Researcher: The target is a HicB-like antitoxin domain protein from Deinococci, of the family that typically neutralises a partner toxin. The binder is an antibody Fv, with heavy chain HC and light chain LC, each numbered sequentially from its first residue.
Target sequence: MEKTTPQTIEHLLTLPYKIELYPEPEGGFTALHPELSGCMTQGETVEETLQMLQEAKEIWLETALEMGLQIPEPDSVKPKSRKQG
Starting design: VH: EVQLVESGPALVKPTQTLTLTCSFSGFKGPVGFLAESWIRQPPGKALEWLALINIFGKNTYITYSSSLKTRLTISKDTSKSQVVLTMTNMDPVDTATYYCARAFIDEDLGSVLLYLWGRGTLVTVSS VL: QPVLTQPPSASGTPGQRVTISCSGSSSNIGNYVVSWYQQVPGTAPKLLIYGNSNRASGVPDRFSGSKSATSASLAISGLQSEDEADYYCAASDDSLGDAVVFGGGTKLTVL

Modelled complex:
């Protein structure tokens, strides 16, 4: 039986993880991937915040692979509440 | 691959302030789900957690061991890939191997996972 | 005294199953997931179990973890000589405000 679910960083970065973006009352934005617990960023503009989120995703996935964490696929993760970081 | 190396004096005198530096290669971050931590282990005794720090954006998050917090200060310089711990008023009972570790934080599960450890550095406090 | 209580020692023969208990309270194990660390003599600890029951990278299937109420357990089946080490449970603690509290450690001897 051939395996078609690679756990490489290159493959994981192609997956369509959901993005949630929140304007903050004090100004700026919070963005997160709800499927990836704790993977969120804060920035001054939408563009900055989303760029930072991409970097955080890369680090989250690399760390999870290093630790042997079960990495959720986009369709398998429920939305999460935003938490203070 | 990330590696952590502790450095500092092998011997200090009672009442002196201990300064330990954790240097890491392959630094990734700062991000809110990764942190650095210090842990110590007196010879033949149990692990004792000391401190945790992460810097994420404009925010710095620090937690100290409740029993030692008045003696501890932790700081992080991301540009140098270093975390520094100071511990004041050293005493012979503080003789231990001091470890630096990297932590993965999952606030939803309420976990702090020390998934990567340095080799440790022995600090002896003279009598 | 360590916040989490472990037996100071445990032993078994090759091929046997051993368990190591970890007893805490509602402020730590009752509220937080448990992790386990293995420390081979002369080396730094390494993460063994996380999230109560998940094995870290490279950890053999014979290691398993569980949690019930305010207690946790590490089980090692098919015991091997290389499993001889110190084992520490850990969790966060609300009462102290400590990010990590450790058990006192269990020295496992393989006879």
């Amino acid at each position: 039986m051939e395996k078609t679910t690679p756990q490489t960083i290159e493959h994981l970065l192609t997956l369509p993880y959901k993005i949630e973006l929140y304007p903050e009352p004090e100004g700026g934005f919070t963005a997160l991937h709800p499927e990836l617990s704790g993977c969120m960023t804060q920035g001054e503009t939408v563009e900055e915040t989303l760029q930072m989120l991409q970097e955080a995703k890369e680090i989250w996935l690399e760390t999870a692979l290093e630790m042997g964490l079960q990495i959720p696929e986009p369709d398998s993760v429920k939305p999460k509440s935003r938490k203070q970081g | 691959e990330v590696q952590l190396v502790e450095s500092g004096p092998a011997l200090v005198k009672p009442t002196q302030t201990l300064t330990l530096t954790c240097s890491f290669s392959g630094f990734k971050g700062p991000v809110g789900f990764l942190a650095e931590s210090w842990i110590r282990q007196p010879p033949g005794k149990a692990l004792e957690w000391l401190a945790l720090i992460n810097i994420f954006g404009k925010n710095t998050y620090i937690t100290y061991s409740s029993s030692l917090k008045t003696r501890l200060t932790i700081s992080k310089d991301t540009s140098k890939s270093q975390v520094v711990l100071t511990m004041t008023n050293m005493d012979p009972v503080d003789t231990a191997t001091y470890y630096c570790a990297r932590a993965f934080i999952d606030e939803d599960l309420g976990s702090v996972l020390l998934y990567l450890w340095g080799r440790g550095t022995l600090v002896t406090v003279s009598s | 005294q360590p916040v989490l209580t472990q037996p100071p020692s445990a032993s078994g023969t090759p091929g046997q199953r051993v368990t190591i208990s970890c007893s805490g309270s509602s402020s730590n194990i009752g509220n937080y997931v448990v992790s386990w660390y293995q420390q081979v003599p002369g080396t730094a600890p390494k993460l063994l179990i996380y999230g109560n029951s998940n094995r870290a990278s490279g950890v053999p299937d014979r290691f398993s973890g569980s949690k019930s109420a305010t207690s946790a357990s590490l089980a090692i089946s098919g015991l091997q000589s290389e499993d001889e080490a110190d084992y520490y449970c850990a969790a966060s603690d609300d009462s102290l405000g400590d990010a990590v509290v450790f058990g006192g450690g269990t020295k496992l001897t393989v006879l």
How does the starting design sit?

Modeller: HC does most of the work. On CDR-H1, Phe33 packs against target Gly38, Cys39, Ala56, Ile59 and Trp60, Val31 rests on target Ala56 and Ile59, and Lys28 touches Ile59 and forms a salt bridge with target Glu62. On CDR-H2, Phe56 covers target Met40 and Thr41, while Lys58 pairs with target Glu44. On CDR-H3, Phe104, Leu113 and Tyr115 cover the greasy helix end around target Met67, and Asp106 and Asp108 hydrogen-bond to target Ser37. LC adds Tyr50 and Ser57 near target Met67 to Gln70. One blemish is HC Glu1, which lies close to target Glu66, a like charge.

Researcher: How far can these comparisons be trusted?

Modeller: Both the structures and the binding changes are computed, by a model that scores predicted interfaces; nothing here is measured.

Researcher: Start with LC Tyr50 to Phe, in the framework beside CDR-L2. What does removing the hydroxyl do?

Modeller: This mutant underperforms the parent sequence in silico by a wide margin. Tyr50 hydrogen-bonds to the backbone of target Gly68 and Gln70 and packs on target Leu69. With Phe, the model finds no reliable pose. Phe keeps the ring but cannot make those hydrogen bonds, which probably matters here. Tyr50 stays.

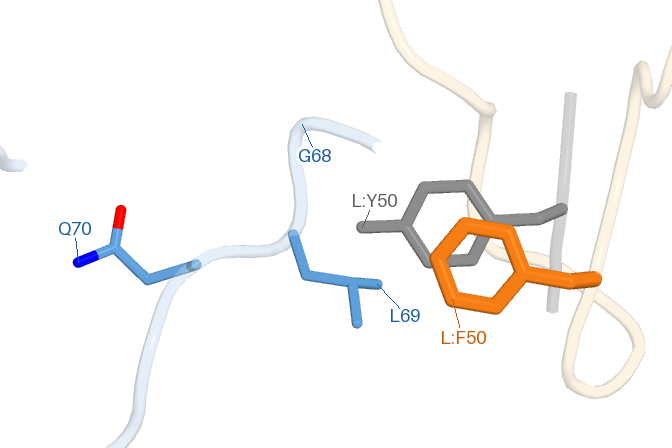
LC Tyr50 to Phe, with the old side chain in gray, the new one in orange and target Gly68, Leu69 and Gln70 in blue. Here and below, any dashes link polar atoms that lie close in one sampled model; the discussion ignores those that don't recur across predictions.

Researcher: Next, HC Val31 to Ile on CDR-H1, a slightly larger aliphatic side chain.

Modeller: In silico, the Ile mutant falls far short of the parent sequence. Val31 packs on target Ala56 and Ile59, but the Ile version yields no dependable placement. The chemistry is nearly unchanged, so the added bulk may be what fits badly, though the contacts cannot confirm it. Val31 is retained.

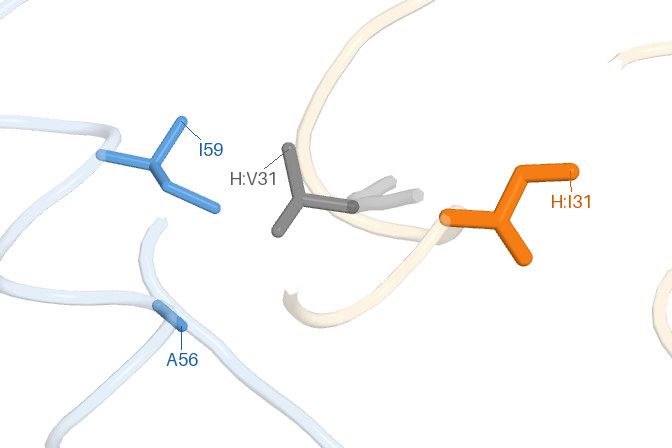
HC Val31 to Ile, beside target Ala56 and Ile59.

Researcher: What about HC Tyr115 to Val, near the end of CDR-H3?

Modeller: It underperforms heavily in silico. Tyr115 lies against target Thr63 and Met67, and once it becomes Val the predicted pose can no longer be trusted. Val is much smaller and has no ring, so it probably covers less of this helix surface. The parent sequence keeps Tyr115.

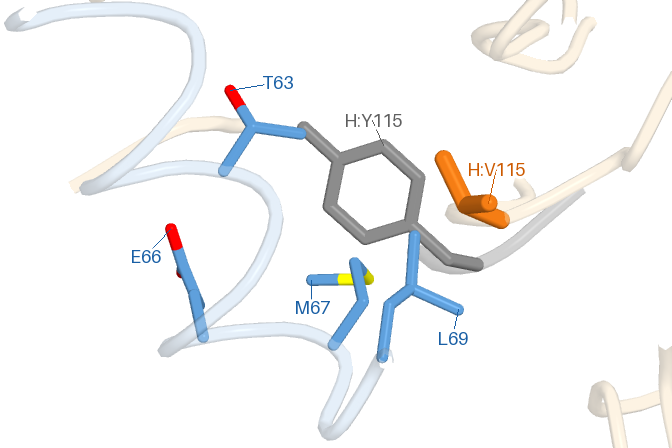
HC Tyr115 to Val, with target Thr63, Glu66, Met67 and Leu69.

Researcher: And the same HC Tyr115 to Trp, which is larger rather than smaller?

Modeller: The Trp mutant also underperforms in silico, plainly but less severely than Val. Trp115 keeps the contacts with target Thr63 and Met67 and adds target Glu66. Elsewhere, HC Val31 loses target Ile59 and HC Phe33 loses target Ala56. The bulkier ring may gain local contact at the expense of the CDR-H1 fit. Tyr115 remains in the parent sequence.

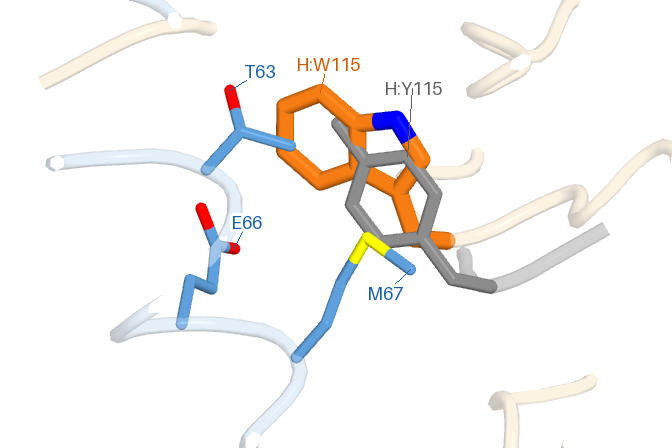
HC Tyr115 to Trp, with target Thr63, Glu66 and Met67.

Researcher: HC Leu34 to Met, then, at the end of CDR-H1.

Modeller: This one ranks far below the parent sequence in silico. Leu34 only grazes target Ile59 and Thr63, and the Met version gives no pose worth reading. Both side chains are hydrophobic and similar in size, so the contacts do not explain so large a drop. Leu34 is kept.

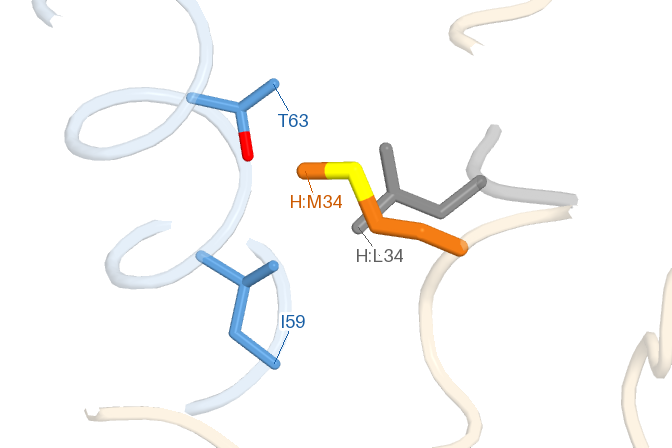
HC Leu34 to Met, laid onto the earlier pose, near target Ile59 and Thr63.

Researcher: On LC, consider Ala56 to Ser in CDR-L2.

Modeller: It performs on par with the parent sequence in silico. Ala56 makes only slight contact with target Met67, whereas Ser56 hydrogen-bonds to that residue's backbone. The small polar side chain is evidently tolerated, but the extra bond brings no clear predicted benefit. The parent sequence stays with Ala56.

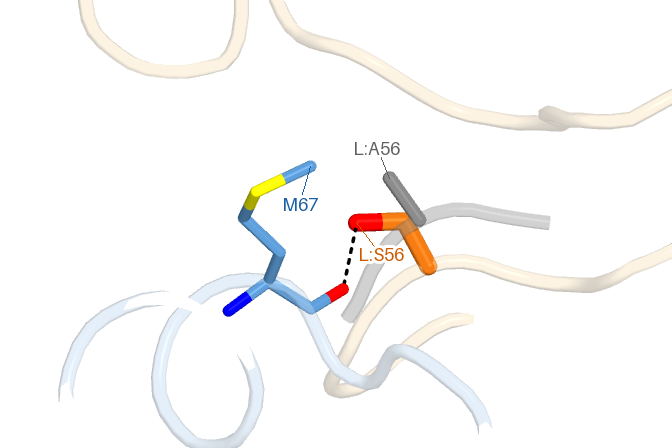
LC Ala56 to Ser, next to target Met67.

Researcher: HC Tyr61 to Pro sits in CDR-H2. Does that position touch the target?

Modeller: The mutant underperforms in silico, and neither Tyr61 nor Pro61 has a lasting contact with the target. The losses appear elsewhere on HC: Lys28 loses its salt bridge with target Glu62, Phe33 loses target Ala56, and Phe56 loses target Thr41. Proline restricts the backbone, so an indirect effect on the loops is plausible. Tyr61 is not replaced.

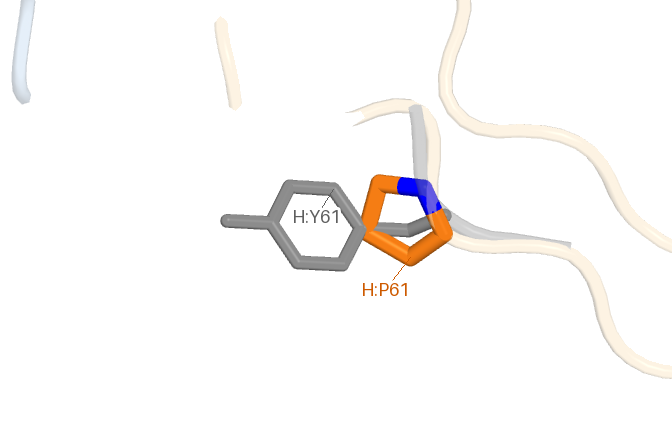
HC Tyr61 to Pro, with the old binder laid onto the new pose and no target residue close enough to draw.

Researcher: Also in CDR-H2, try HC Phe56 to Trp.

Modeller: Trp leaves the mutant far behind the parent sequence in silico. Phe56 packs on target Met40 and Thr41; with Trp56, the model cannot place the complex with confidence. Both residues are aromatic, so the larger size of Trp is the likelier problem. Phe56 holds its place for now.

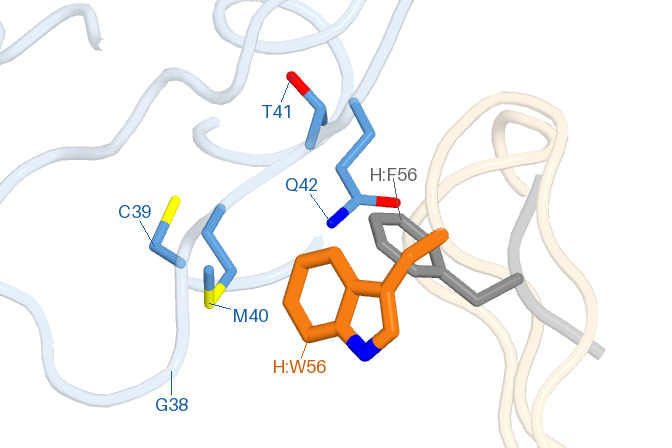
HC Phe56 to Trp, facing target Gly38, Cys39, Met40, Thr41 and Gln42.

Researcher: Return to LC Tyr50, this time to Asp.

Modeller: It underperforms in silico, again by a large amount. The Tyr contacts are the same as before: hydrogen bonds to the backbone of target Gly68 and Gln70, and packing on target Leu69. Asp50 leaves no trustworthy pose. It replaces a ring with a short, charged group, a poor match for Leu69. Tyr50 stays again.

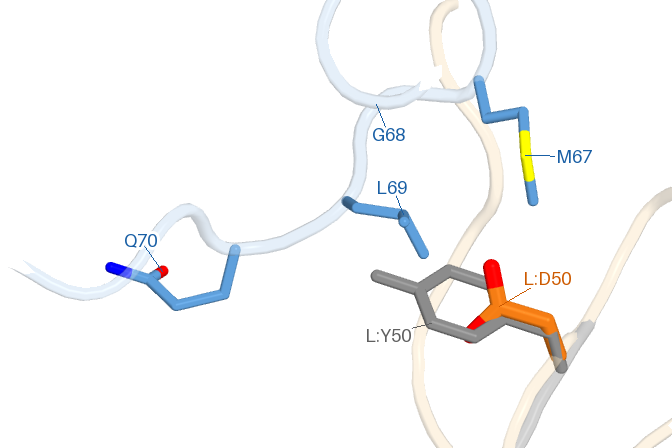
LC Tyr50 to Asp, laid onto the earlier pose, with target Met67, Gly68, Leu69 and Gln70.

Researcher: HC Phe33 has the widest set of contacts on CDR-H1. What happens with Phe33 to Asn?

Modeller: The parent sequence outperforms this mutant by a wide margin in silico. Phe33 packs on target Gly38, Cys39, Ala56, Ile59 and Trp60, and the Asn version has no credible pose. Asn is smaller and polar, so it should be a poor substitute in a largely hydrophobic pocket. Phe33 is kept.

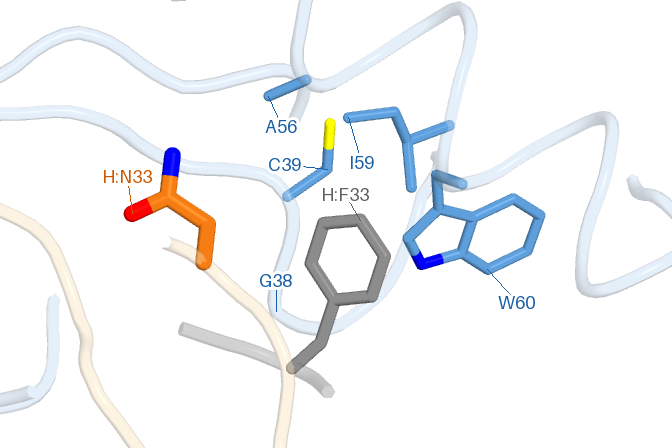
HC Phe33 to Asn, laid onto the earlier pose, with target Gly38, Cys39, Ala56, Ile59 and Trp60.

Researcher: HC Leu116 to Ile in CDR-H3 only moves a branch in the side chain.

Modeller: Even so, the mutant does far worse in silico. Leu116 has no stable contact with the target, and with Ile116 the predicted complex becomes unreliable. Nothing in the contacts accounts for this. Leu116 remains.

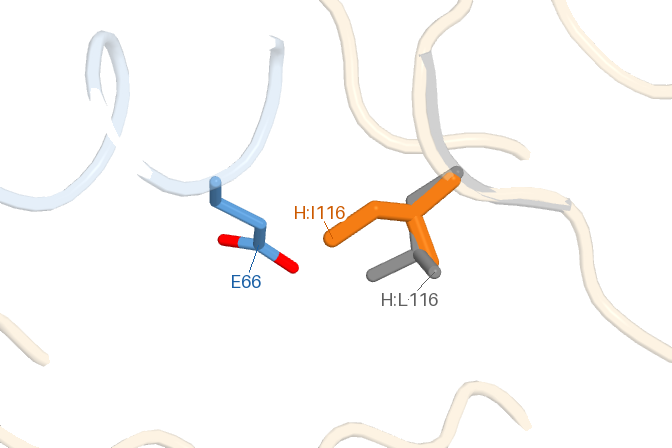
HC Leu116 to Ile, laid onto the earlier pose, near target Glu66.

Researcher: Now HC Gly32 to Pro, in CDR-H1 between Val31 and Phe33.

Modeller: This mutant outperforms the parent sequence in silico. Gly32 has no steady contact with the target, while Pro32 packs on target Met40. Proline offers a nonpolar surface that glycine lacks, which likely suits the methionine. Pro32 is carried forward into the parent sequence.

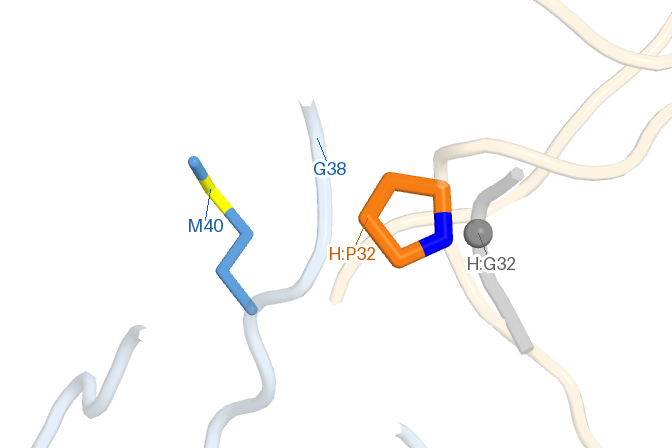
HC Gly32 to Pro, with target Gly38 and Met40.

Researcher: With Pro32 in place, how does HC Phe33 to Val compare?

Modeller: Val underperforms badly in silico. Phe33 still packs on target Gly38, Cys39, Ala56, Ile59 and Trp60, but the Val mutant has no pose firm enough to interpret. Val is hydrophobic, so greasiness alone does not seem to be enough; the size of the ring probably counts too. Phe33 stays.

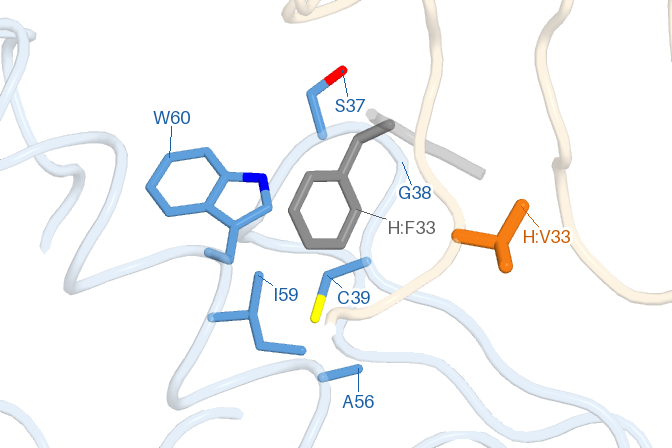
HC Phe33 to Val, laid onto the earlier pose, with target Ser37, Gly38, Cys39, Ala56, Ile59 and Trp60.

Researcher: HC Gly29 to Leu is another CDR-H1 mutation, close to the target helix.

Modeller: In silico, Leu29 outperforms the parent sequence. Gly29 scarcely reaches target Ile59, whereas Leu29 packs on target Met52, Glu55, Ala56 and Ile59. HC Phe27 also gains Ile59, while Lys28 and Val31 lose their packing on it. A hydrophobic side chain in place of none probably covers this helix face better overall. Leu29 joins Pro32 in the parent sequence.

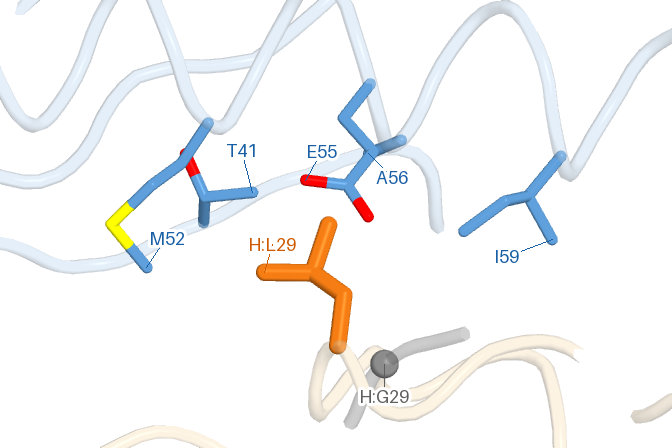
HC Gly29 to Leu, with target Thr41, Met52, Glu55, Ala56 and Ile59.

Researcher: Back at HC Leu116, what does Arg do?

Modeller: The Arg mutant roughly matches the parent sequence in silico. Leu116 has no steady target contact, and Arg116 forms a salt bridge with target Glu66. The opposite charges suit each other, yet the new bridge gives no clear predicted gain. The parent sequence retains Leu116.

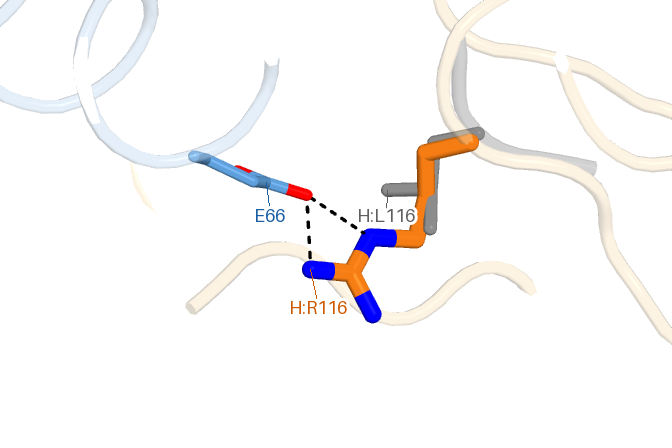
HC Leu116 to Arg, beside target Glu66.

Researcher: And HC Phe56 to Leu, at the CDR-H2 position where Trp was tried?

Modeller: Leu56 outperforms the parent sequence in silico. Phe56 now packs on target Met40, Thr41 and Gln42, and Leu56 touches the same three residues. The contact list therefore does not separate them, though a smaller hydrophobic side chain may simply fit better here. Leu56 is adopted alongside Pro32 and Leu29.

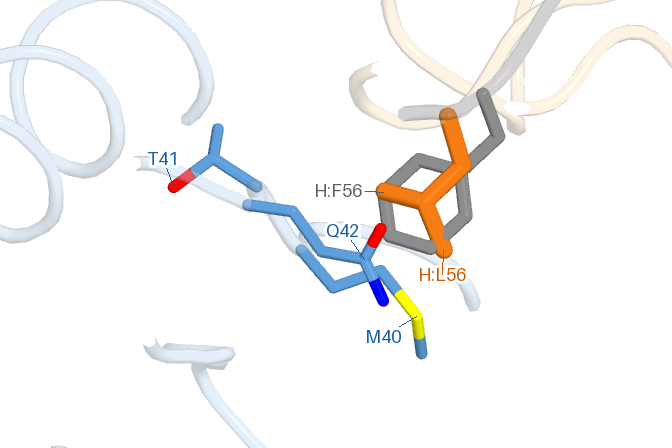
HC Phe56 to Leu, with target Met40, Thr41 and Gln42.

Researcher: HC Phe33 to Ser is next, in this updated background.

Modeller: It underperforms by a large margin in silico. Phe33 now packs on target Gly38, Cys39, Ile59 and Trp60, and the Ser mutant gives no pose to rely on. Ser is small and polar, so it probably leaves much of that hydrophobic contact unfilled. Phe33 is unchanged.

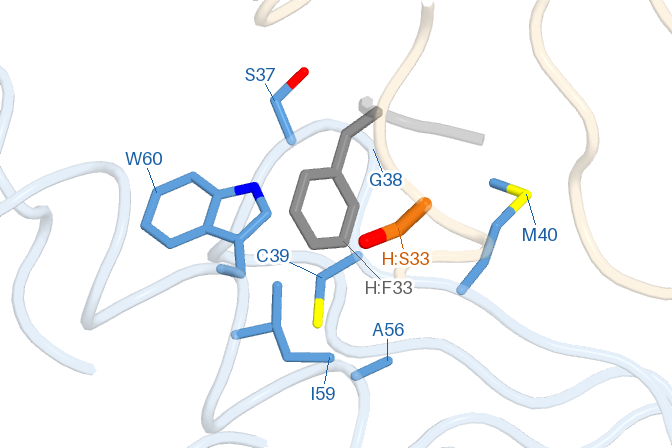
HC Phe33 to Ser, with target Ser37, Gly38, Cys39, Met40, Ala56, Ile59 and Trp60.

Researcher: On LC, what about Ser57 to Thr in CDR-L2?

Modeller: The two are about level in silico. Ser57 packs on target Met67 and shares a backbone-to-backbone hydrogen bond with it. Thr57 keeps that bond and adds side-chain hydrogen bonds to the backbone of target Glu66, Met67 and Gly68, though the packing on Met67 is no longer seen. Both side chains carry a hydroxyl, which may be why the swap is tolerated. Ser57 stays.

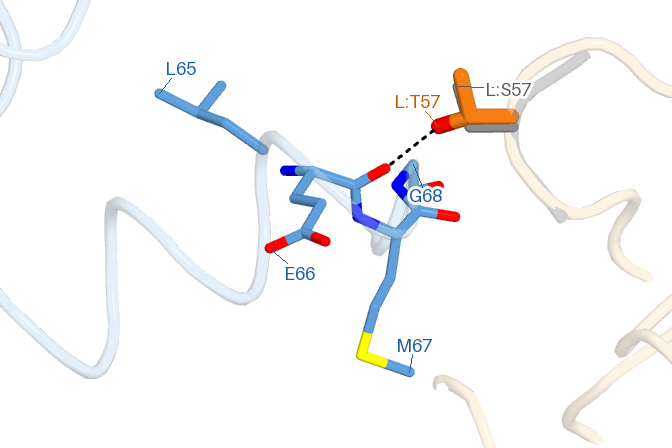
LC Ser57 to Thr, with target Leu65, Glu66, Met67 and Gly68.

Researcher: Which design stands as the overall best?

Modeller: It is the parent sequence with three HC mutations: Gly29 to Leu, Gly32 to Pro and Phe56 to Leu. Together they outperform the starting design by a wide margin in silico, and the predicted interface is confident.
Final design: VH: EVQLVESGPALVKPTQTLTLTCSFSGFKLPVPFLAESWIRQPPGKALEWLALINILGKNTYITYSSSLKTRLTISKDTSKSQVVLTMTNMDPVDTATYYCARAFIDEDLGSVLLYLWGRGTLVTVSS VL: QPVLTQPPSASGTPGQRVTISCSGSSSNIGNYVVSWYQQVPGTAPKLLIYGNSNRASGVPDRFSGSKSATSASLAISGLQSEDEADYYCAASDDSLGDAVVFGGGTKLTVL

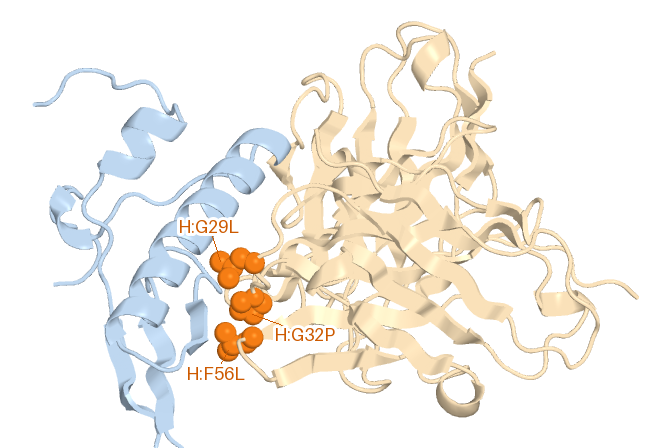
The whole final complex, with the target in pale blue, the binder in pale orange and the changed side chains, HC Leu29, Pro32 and Leu56, as orange spheres.

Researcher: So what does this target want from a binder?

Modeller: The predictions favor a hydrophobic CDR-H1 against the target helix and neighbouring loop. HC Phe33 is central: Asn, Val and Ser all fail there, so a large aromatic side chain looks necessary among those tried. Leu29 and Pro32 add nonpolar cover over target Met52 to Ile59 and over Met40. Val31 is best left alone, since even Ile is poorly tolerated.

At HC position 56, facing target Met40 to Gln42, the predictions favor a mid-sized hydrophobic: Leu over Phe, with Trp to be avoided. HC Tyr115 suits target Thr63 and Met67 better than either Val or Trp. On LC, Tyr50 appears to need both its ring and its hydroxyl, as neither Phe nor Asp replaces it.

Polar contacts frame this core. HC Lys58 pairs with target Glu44, Asp106 bonds to target Ser37, and Asn59 bonds to target Gln42 in the final design; none of these was varied, so their individual weight is unknown. Added polar contacts are no guarantee of improvement: LC Ser56, LC Thr57 and HC Arg116 each gain one and only break even.

Positions away from the contact surface also call for care. HC Tyr61 to Pro and Leu116 to Ile both lose ground without a direct contact to blame. Whether any of these designs really binds remains unknown until it is tested.